Engineer: The target is the BRCT domain of Helicobacter pylori DNA ligase: KSSSVFNNKTIVLTGTLSKPRQEYAQMLENLGAKISSSVSAKTDFLIAGENPGSKLALAQKHGVSVLNEEELLKRLKELD

The starting antibody Fv, numbered sequentially along each chain, is: VH: EVTLKESGPALVKPTQTLTLTCTFSGFSLSTPGMEVGWIRQPPGKALEWLANILWDDRKYYNPSLKNRLTISKDTSKNQVVLTMTNMDPVDTATYYCARIRGEGFDVWGQGTMVTVSS VL: DIQMTQSPSSLSASVGDRVTITCLASEDIYGFLAWYQQKPGKAPKLLIYAADDLESGVPSRFSGSGSGTDYTLTISSLQPEDFATYYCQQWSSSSITFGGGTKVEIK

Modelled complex:
């Protein structure tokens, strides 16, 4: 059905990334993800760059899976 | 305590190049995720972003001021330098440097007023 | 370039009023939006980052919300020290754009 681990997933981006946040957001949307500005119990992934704010603590509180930029890039390359 | 302070000339003649130095303390621009940027504000007008420099030496510039701006850093001196060429009276503004930590300009310098006049 | 349209450009309010200020982005900014307060003669002060995260030391009467292109700063009960100009700012793309500002004045 889905060729992507991100399809139908709710994802939040936070912190400083190596590419503009819009670029990552568009890539994930093209894979079927929904990009949200707020972390909740319904969030599937938090993508945390350098110096993430309070969203990291909130993700940990809700048990949200956290990926750093390296982990995100590995998964994106596997989908090529 | 994190502080930033802008220094440079208060008066510049049209066509000259403006050089501003941001000297900061309380953090290192070699720390991953740290950035320093420059923002200006003409008297009575809105804030306008100029440029950022990141810990890994990536640089971003306001596209409307393309080819007039150069940003650089000296991490051993805790300094960031902005140059802006071909100054014009419309560039009269207060110039701020500010730290970016993650997703916002969380600490600002007091600003330095630069007047461009013949 | 992502344009930020901030409204209103000014408003008058009384101490205790609930105040809302909006920013509309010309395209999706994915929650990468900050709010600043600036008093005359002073540098701006960060209030909210990442659309809804309150900066340390900022009173809880300030809150941010929104997603996509539509974002709001709310002051739940205006205090005398809140009379200032407020700016939104996005950094979703490789460039940073500020809104035009909202001046909040005492009635």

Analyst: All structures and outcomes here come from comparing predicted complexes, not from measurement.

Engineer: The first mutant is heavy-chain G33E with light-chain Y30H. What happens?

Analyst: G33 grazes target T16, E50 and N51, while Y30 lies against target Q22, A25, E29 and I35 and hydrogen-bonds to E29. The pair scores far below the starting sequence, with no reliable pose. Histidine may cover that patch poorly, or the new glutamate may repel E50.

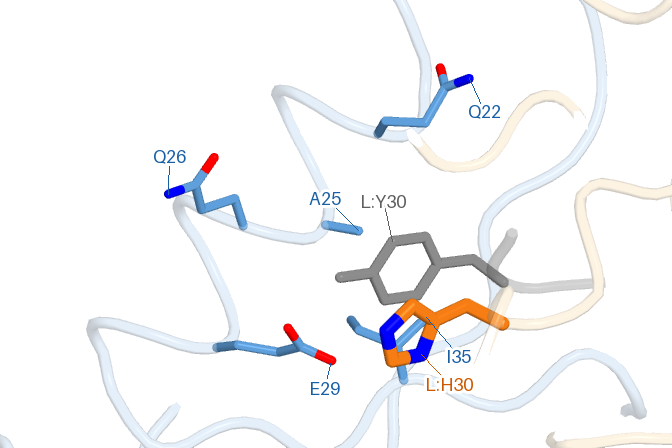
Light-chain Y30H, with the old side chain gray, the new one orange, and target Q22, A25, E29 and I35 blue. Only one of the repeated predictions is pictured each time, with dashes for its possible hydrogen bonds; the text counts only contacts that most of the models share.

Engineer: What about heavy-chain E35T with light-chain Y30L/Y49W?

Analyst: E35, Y30 and Y49 hydrogen-bond to target T16, E29 and the S54 backbone, respectively. The change is computed to be strongly unfavorable, and the antibody cannot be placed with confidence. Disturbing several polar contacts together is a plausible cause.

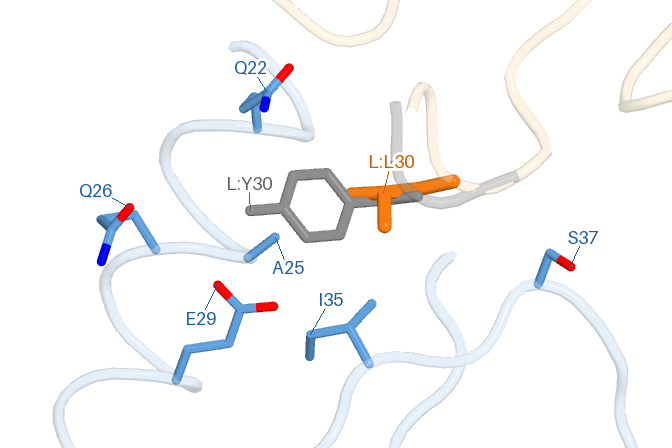
Light-chain Y30L beside target Q22, A25, E29 and I35.

Engineer: And heavy-chain E103L with light-chain Y30S/S93V?

Analyst: E103 hydrogen-bonds to target T14 and the G15 backbone, Y30 covers the patch around E29, and S93 brushes target P20 and Q22. This mutant scores far below the parent sequence. Its pose is uncertain, but leucine cannot make glutamate's side-chain hydrogen bonds, and serine probably falls short of E29.

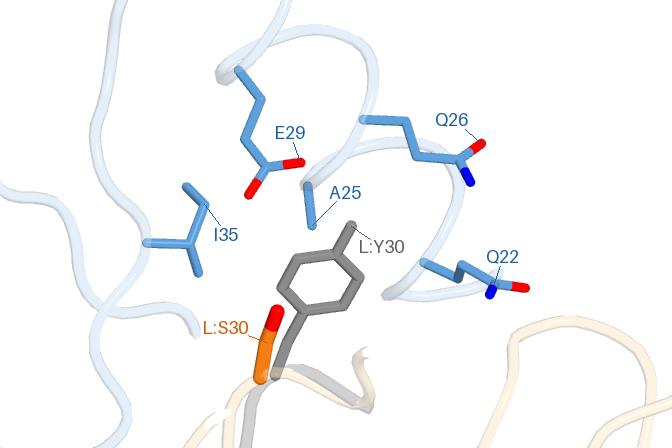
Light-chain Y30S overlaid on the parent pose, near target Q22, A25, E29 and I35.

Engineer: How does heavy-chain G33N/Y60D with light-chain D53V fare?

Analyst: G33 and Y60 touch the target lightly, the latter at S18. D53 hydrogen-bonds to target S54 and forms a salt bridge with K55. The result is strongly unfavorable, without a dependable pose. Removing the acid beside K55 is a likely cost, though these edits cannot be separated.

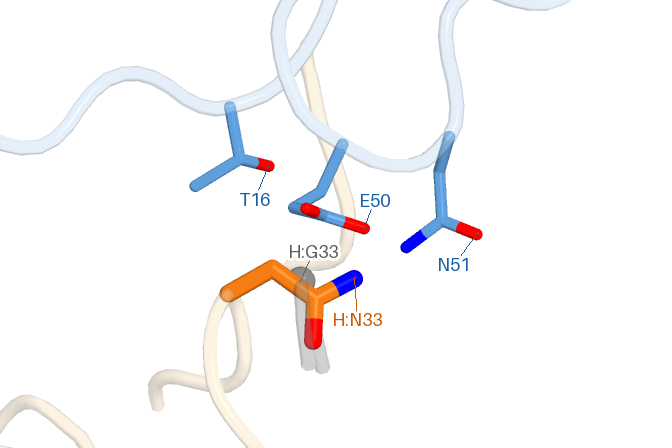
Heavy-chain G33N near target T16, E50 and N51.

Engineer: What comes of light-chain A51Y/S92G?

Analyst: A51 just reaches target S37, and the S92 backbone hydrogen-bonds to the backbone of target R21 and Q22. The mutant scores far below the parent sequence and finds no convincing placement. Tyrosine might crowd S37, or glycine might loosen its loop.

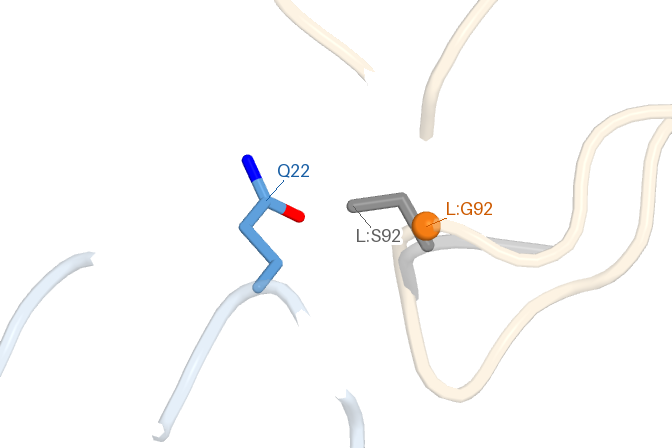
Light-chain S92G beside target Q22.

Engineer: What about heavy-chain P32Y with light-chain F32E/A50N?

Analyst: The P32 and A50 backbones hydrogen-bond to target N51 and K55, respectively, and F32 rests on target L13 and R21. This set is computed to be very unfavorable. No trustworthy pose emerges, but replacing an aromatic ring with a charge beside leucine probably sacrifices nonpolar packing.

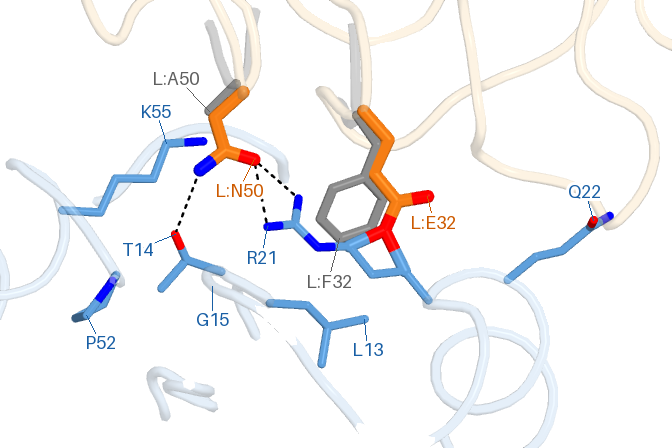
Light-chain F32E/A50N with target L13, R21, Q22 and K55.

Engineer: And light-chain Y30K/W91R?

Analyst: Y30 hydrogen-bonds to target E29 and covers its neighbors, while W91 only skims target R21. The pair scores above the parent sequence and replaces it. K30 forms a salt bridge with E29 and leans on I35, and R91 meets target P20.

The pose also shifts. Heavy-chain L54 now contacts P20, W55 hydrogen-bonds to the target S18 backbone, and R58 pairs with target E23. Heavy-chain E35 and W55 lose their contacts with target T16, and P32 its bond to N51. Lysine plausibly suits this site by combining a nonpolar stem with a positive tip, but R91 and the shift may share the credit.

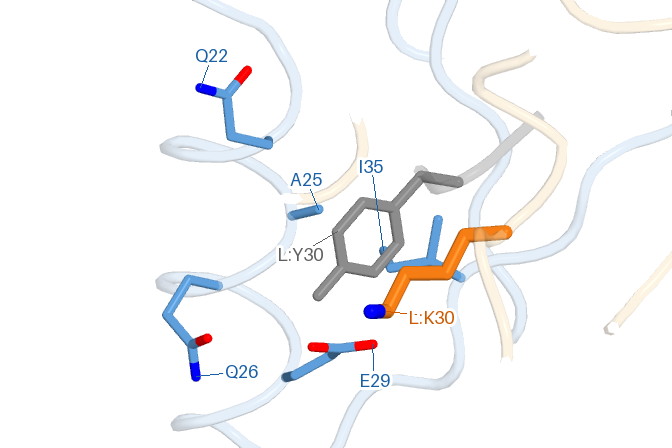
Light-chain Y30K beside target Q22, A25, E29 and I35.

Engineer: How does heavy-chain F105S with light-chain S92G do?

Analyst: F105 has no persistent target contact, and S92 now only brushes target Q22. The combination is computed to be favorable and is carried forward. Their contacts stay much the same, while light-chain D53 gains packing against target G53, which hardly explains the gain. S92G is tolerated here, casting suspicion on A51Y earlier, although the parent sequence differs.

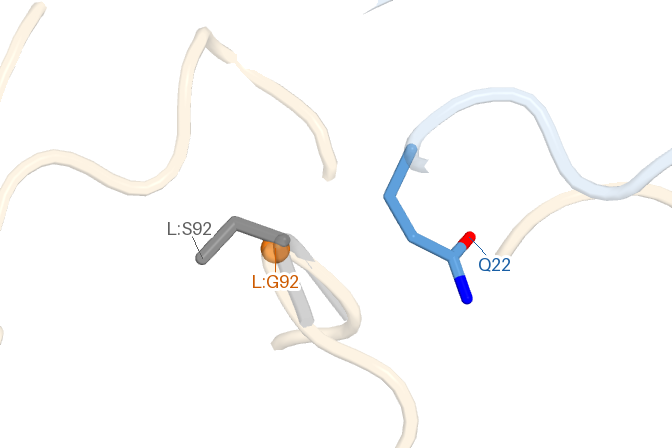
Light-chain S92G near target Q22.

Engineer: What happens with heavy-chain Y60L and light-chain F32I/D53N?

Analyst: Y60 now hydrogen-bonds to target E23. F32 spans target L13, R21, Q22 and A25, and D53 bonds to target T14 and S54 and pairs with K55. The mutant scores far below the parent sequence. L60 leaves the target, I32 loses L13 and A25, and N53 loses the salt bridge and S54 bonds, though heavy-chain E103 gains packing on R21. The lost ring and charge are both plausible causes.

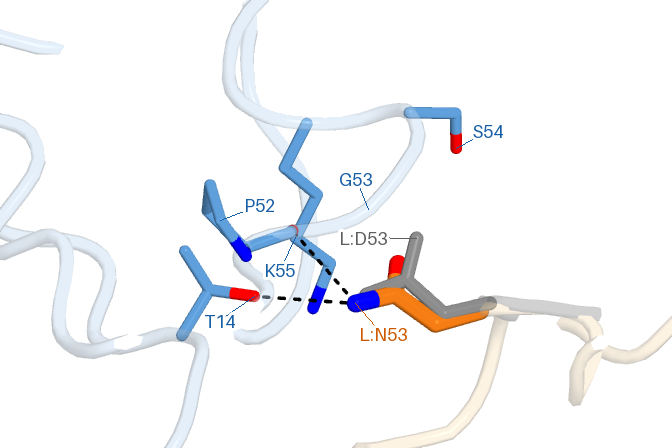
Light-chain D53N with target T14, G53, S54 and K55.

Engineer: And heavy-chain P32I/G33Q with light-chain R91Y?

Analyst: P32 rests on target S18, G33 skims target T16 through S18, and R91 lightly touches target P20 and Q22. These edits are computed to be strongly unfavorable, leaving the pose unresolved. Larger heavy-chain residues may crowd the S18 loop.

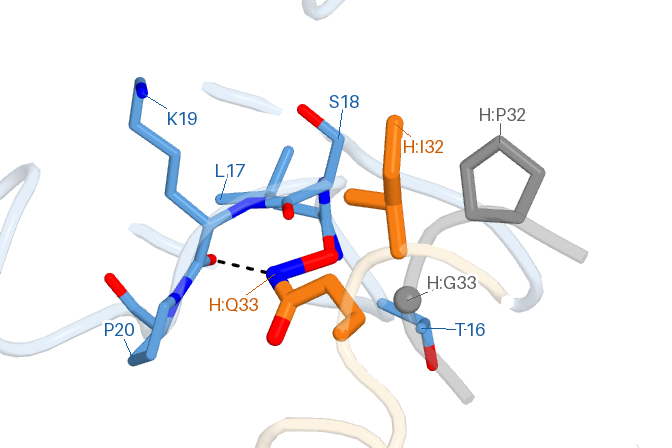
Heavy-chain P32I/G33Q along target T16 through P20.

Engineer: What about heavy-chain R101Y/E103D with light-chain R91T?

Analyst: R101 grazes target T16 and N51, E103 now forms a salt bridge with target R21, and R91 brushes P20 and Q22. This one scores far below the parent sequence. Without a reliable pose, the contacts cannot say why.

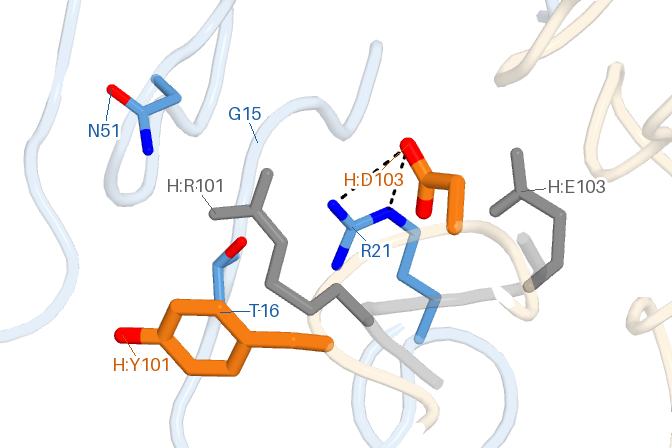
Heavy-chain R101Y/E103D near target G15, T16, R21 and N51.

Engineer: Suppose heavy-chain E103D comes with light-chain Y49N?

Analyst: E103 pairs with target R21, and Y49 only skirts target N51, P52 and G53. The mutant scores about level with the parent sequence, which stays. D103 keeps the salt bridge, and N49 just reaches R21. The shorter acid seems sufficient, which points toward R101Y or R91T in the previous mutant.

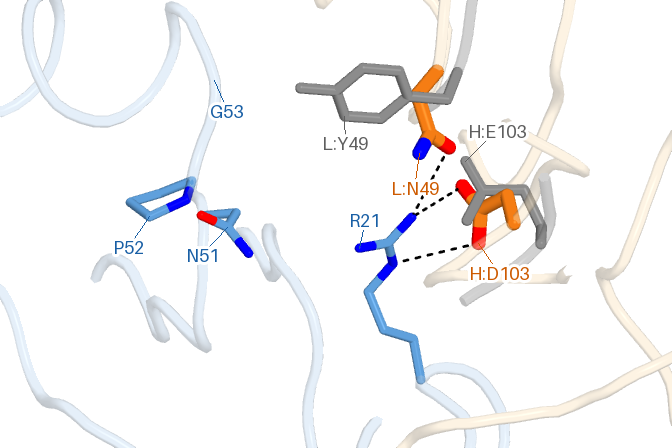
Light-chain Y49N and heavy-chain E103D with target R21, N51, P52 and G53.

Engineer: How about heavy-chain G102S with light-chain K30Y/D53R?

Analyst: G102 brushes target R21, while K30 and D53 form salt bridges with target E29 and K55, respectively. The computed effect is very unfavorable, with no dependable pose. Neither bridge can survive these edits, and arginine probably repels K55.

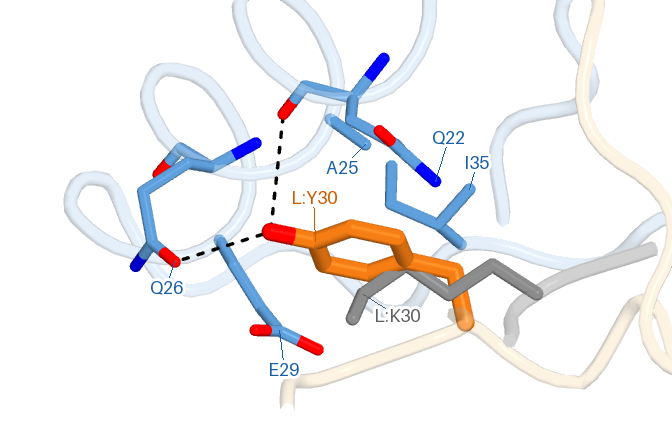
Light-chain K30Y beside target Q22, A25, E29 and I35.

Engineer: And heavy-chain Y60N/E103D with light-chain Y49N?

Analyst: Y60 hydrogen-bonds to target E23, E103 pairs with R21, and Y49 skirts target N51 through G53. This mutant scores above the parent sequence, and all three edits are kept. D103 holds the salt bridge, N49 grazes R21, and N60 has no lasting target contact. Since the other two edits are neutral together, Y60N makes the difference in this background, though the contacts do not explain it.

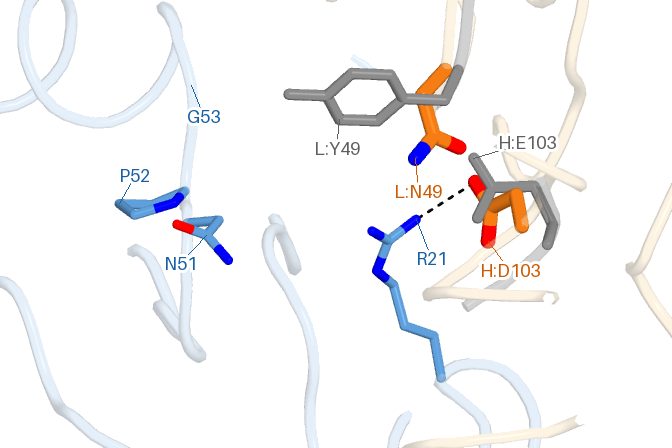
Light-chain Y49N and heavy-chain E103D near target R21, N51, P52 and G53.

Engineer: What does heavy-chain G104S do alone?

Analyst: G104 makes no consistent contact with the target. The edit is computed to be favorable and joins the parent sequence. Serine makes none either, but heavy-chain G102 gains a backbone hydrogen bond to target R21, and D103 now lies against R21 and bonds to its backbone. Light-chain S93 loses a backbone bond to target Q22. Serine may act indirectly, steadying the loop in a shape that fits R21.

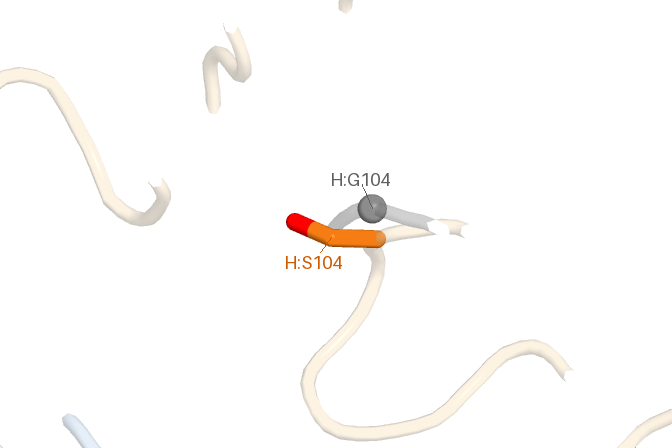
Heavy-chain G104S, with no target residue close enough to be drawn.

Engineer: And heavy-chain R101S?

Analyst: R101 rests against target T16. The change is computed to be roughly neutral and is not kept. Both S101 and the heavy-chain G102 backbone hydrogen-bond to T16, perhaps offsetting the lost packing.

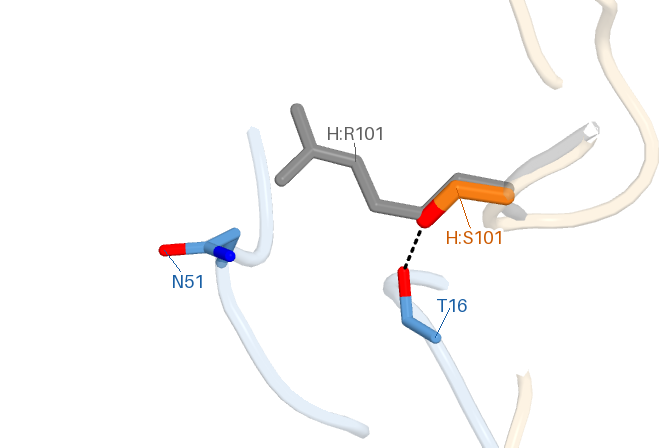
Heavy-chain R101S beside target T16 and N51.

Engineer: What comes of heavy-chain I100Q/R101D/G102Q?

Analyst: I100 has no stable target contact, R101 lies on T16, and the G102 backbone bonds to R21. The mutant scores far below the parent sequence. D101 hydrogen-bonds to T16, Q102 bonds to the backbone of target L17, K19 and R21, and light-chain S93 regains Q22. However, heavy-chain D103 loses its packing and backbone bond at R21, and light-chain F32 loses target L13. The new contacts may displace more valuable ones.

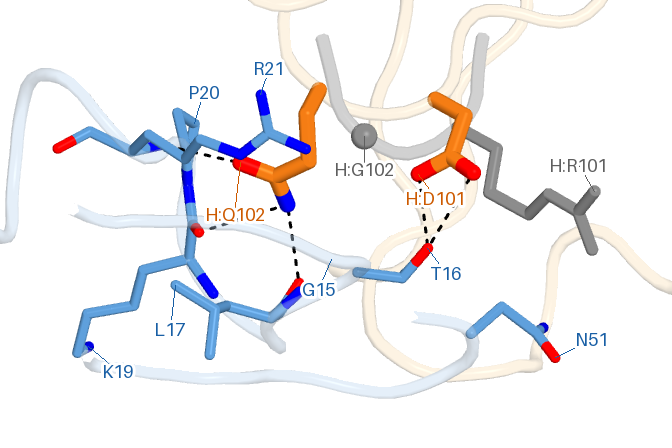
Heavy-chain R101D/G102Q with target T16, L17, K19, P20 and R21.

Engineer: What about heavy-chain R58N/G102L with light-chain K30S?

Analyst: R58 and K30 form salt bridges with target E23 and E29, respectively, and G102 bonds to R21. The set is computed to be strongly unfavorable, and its pose is uncertain. Losing both positive charges probably hurts, and leucine may not fit where glycine sits.

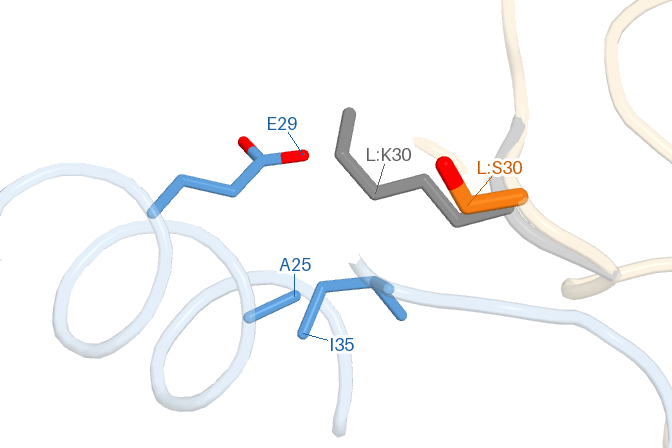
Light-chain K30S overlaid on the parent pose, near target A25, E29 and I35.

Engineer: Which design is best overall?

Analyst: It carries heavy-chain Y60N/E103D/G104S/F105S and light-chain Y30K/Y49N/W91R/S92G. It scores far above the start and has a confidently predicted interface. Its sequence is: VH: EVTLKESGPALVKPTQTLTLTCTFSGFSLSTPGMEVGWIRQPPGKALEWLANILWDDRKNYNPSLKNRLTISKDTSKNQVVLTMTNMDPVDTATYYCARIRGDSSDVWGQGTMVTVSS VL: DIQMTQSPSSLSASVGDRVTITCLASEDIKGFLAWYQQKPGKAPKLLINAADDLESGVPSRFSGSGSGTDYTLTISSLQPEDFATYYCQQRGSSSITFGGGTKVEIK

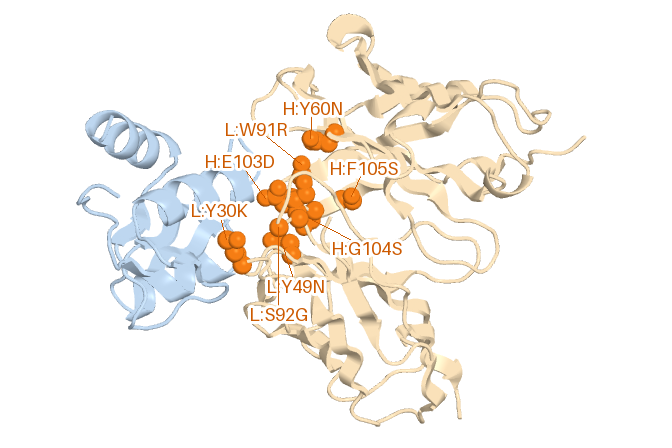
The final complex, with the target pale blue, the binder pale orange, and side chains that differ from the start as orange spheres.

Engineer: So what does this target want from a binder?

Analyst: The predictions favor matched charges around an aromatic contact. Light-chain K30 and heavy-chain R58 offer long, positive side chains to target E29 and E23. Target R21 takes an acid at heavy-chain 103, either glutamate or aspartate. Light-chain D52 pairs with target K55, while light-chain D53 hydrogen-bonds to target T14 and S54. The ring of light-chain F32 covers target L13, R21, Q22 and A25, and heavy-chain L54 and light-chain R91 rest on target P20.

They also favor small polar residues at heavy-chain 60 and 104, away from direct contact. They disfavor mutants that remove the paired charges or the F32 ring, or enlarge heavy-chain G33 or G102, even when new contacts appear. Those warnings come from combined edits, so each position's share remains an inference.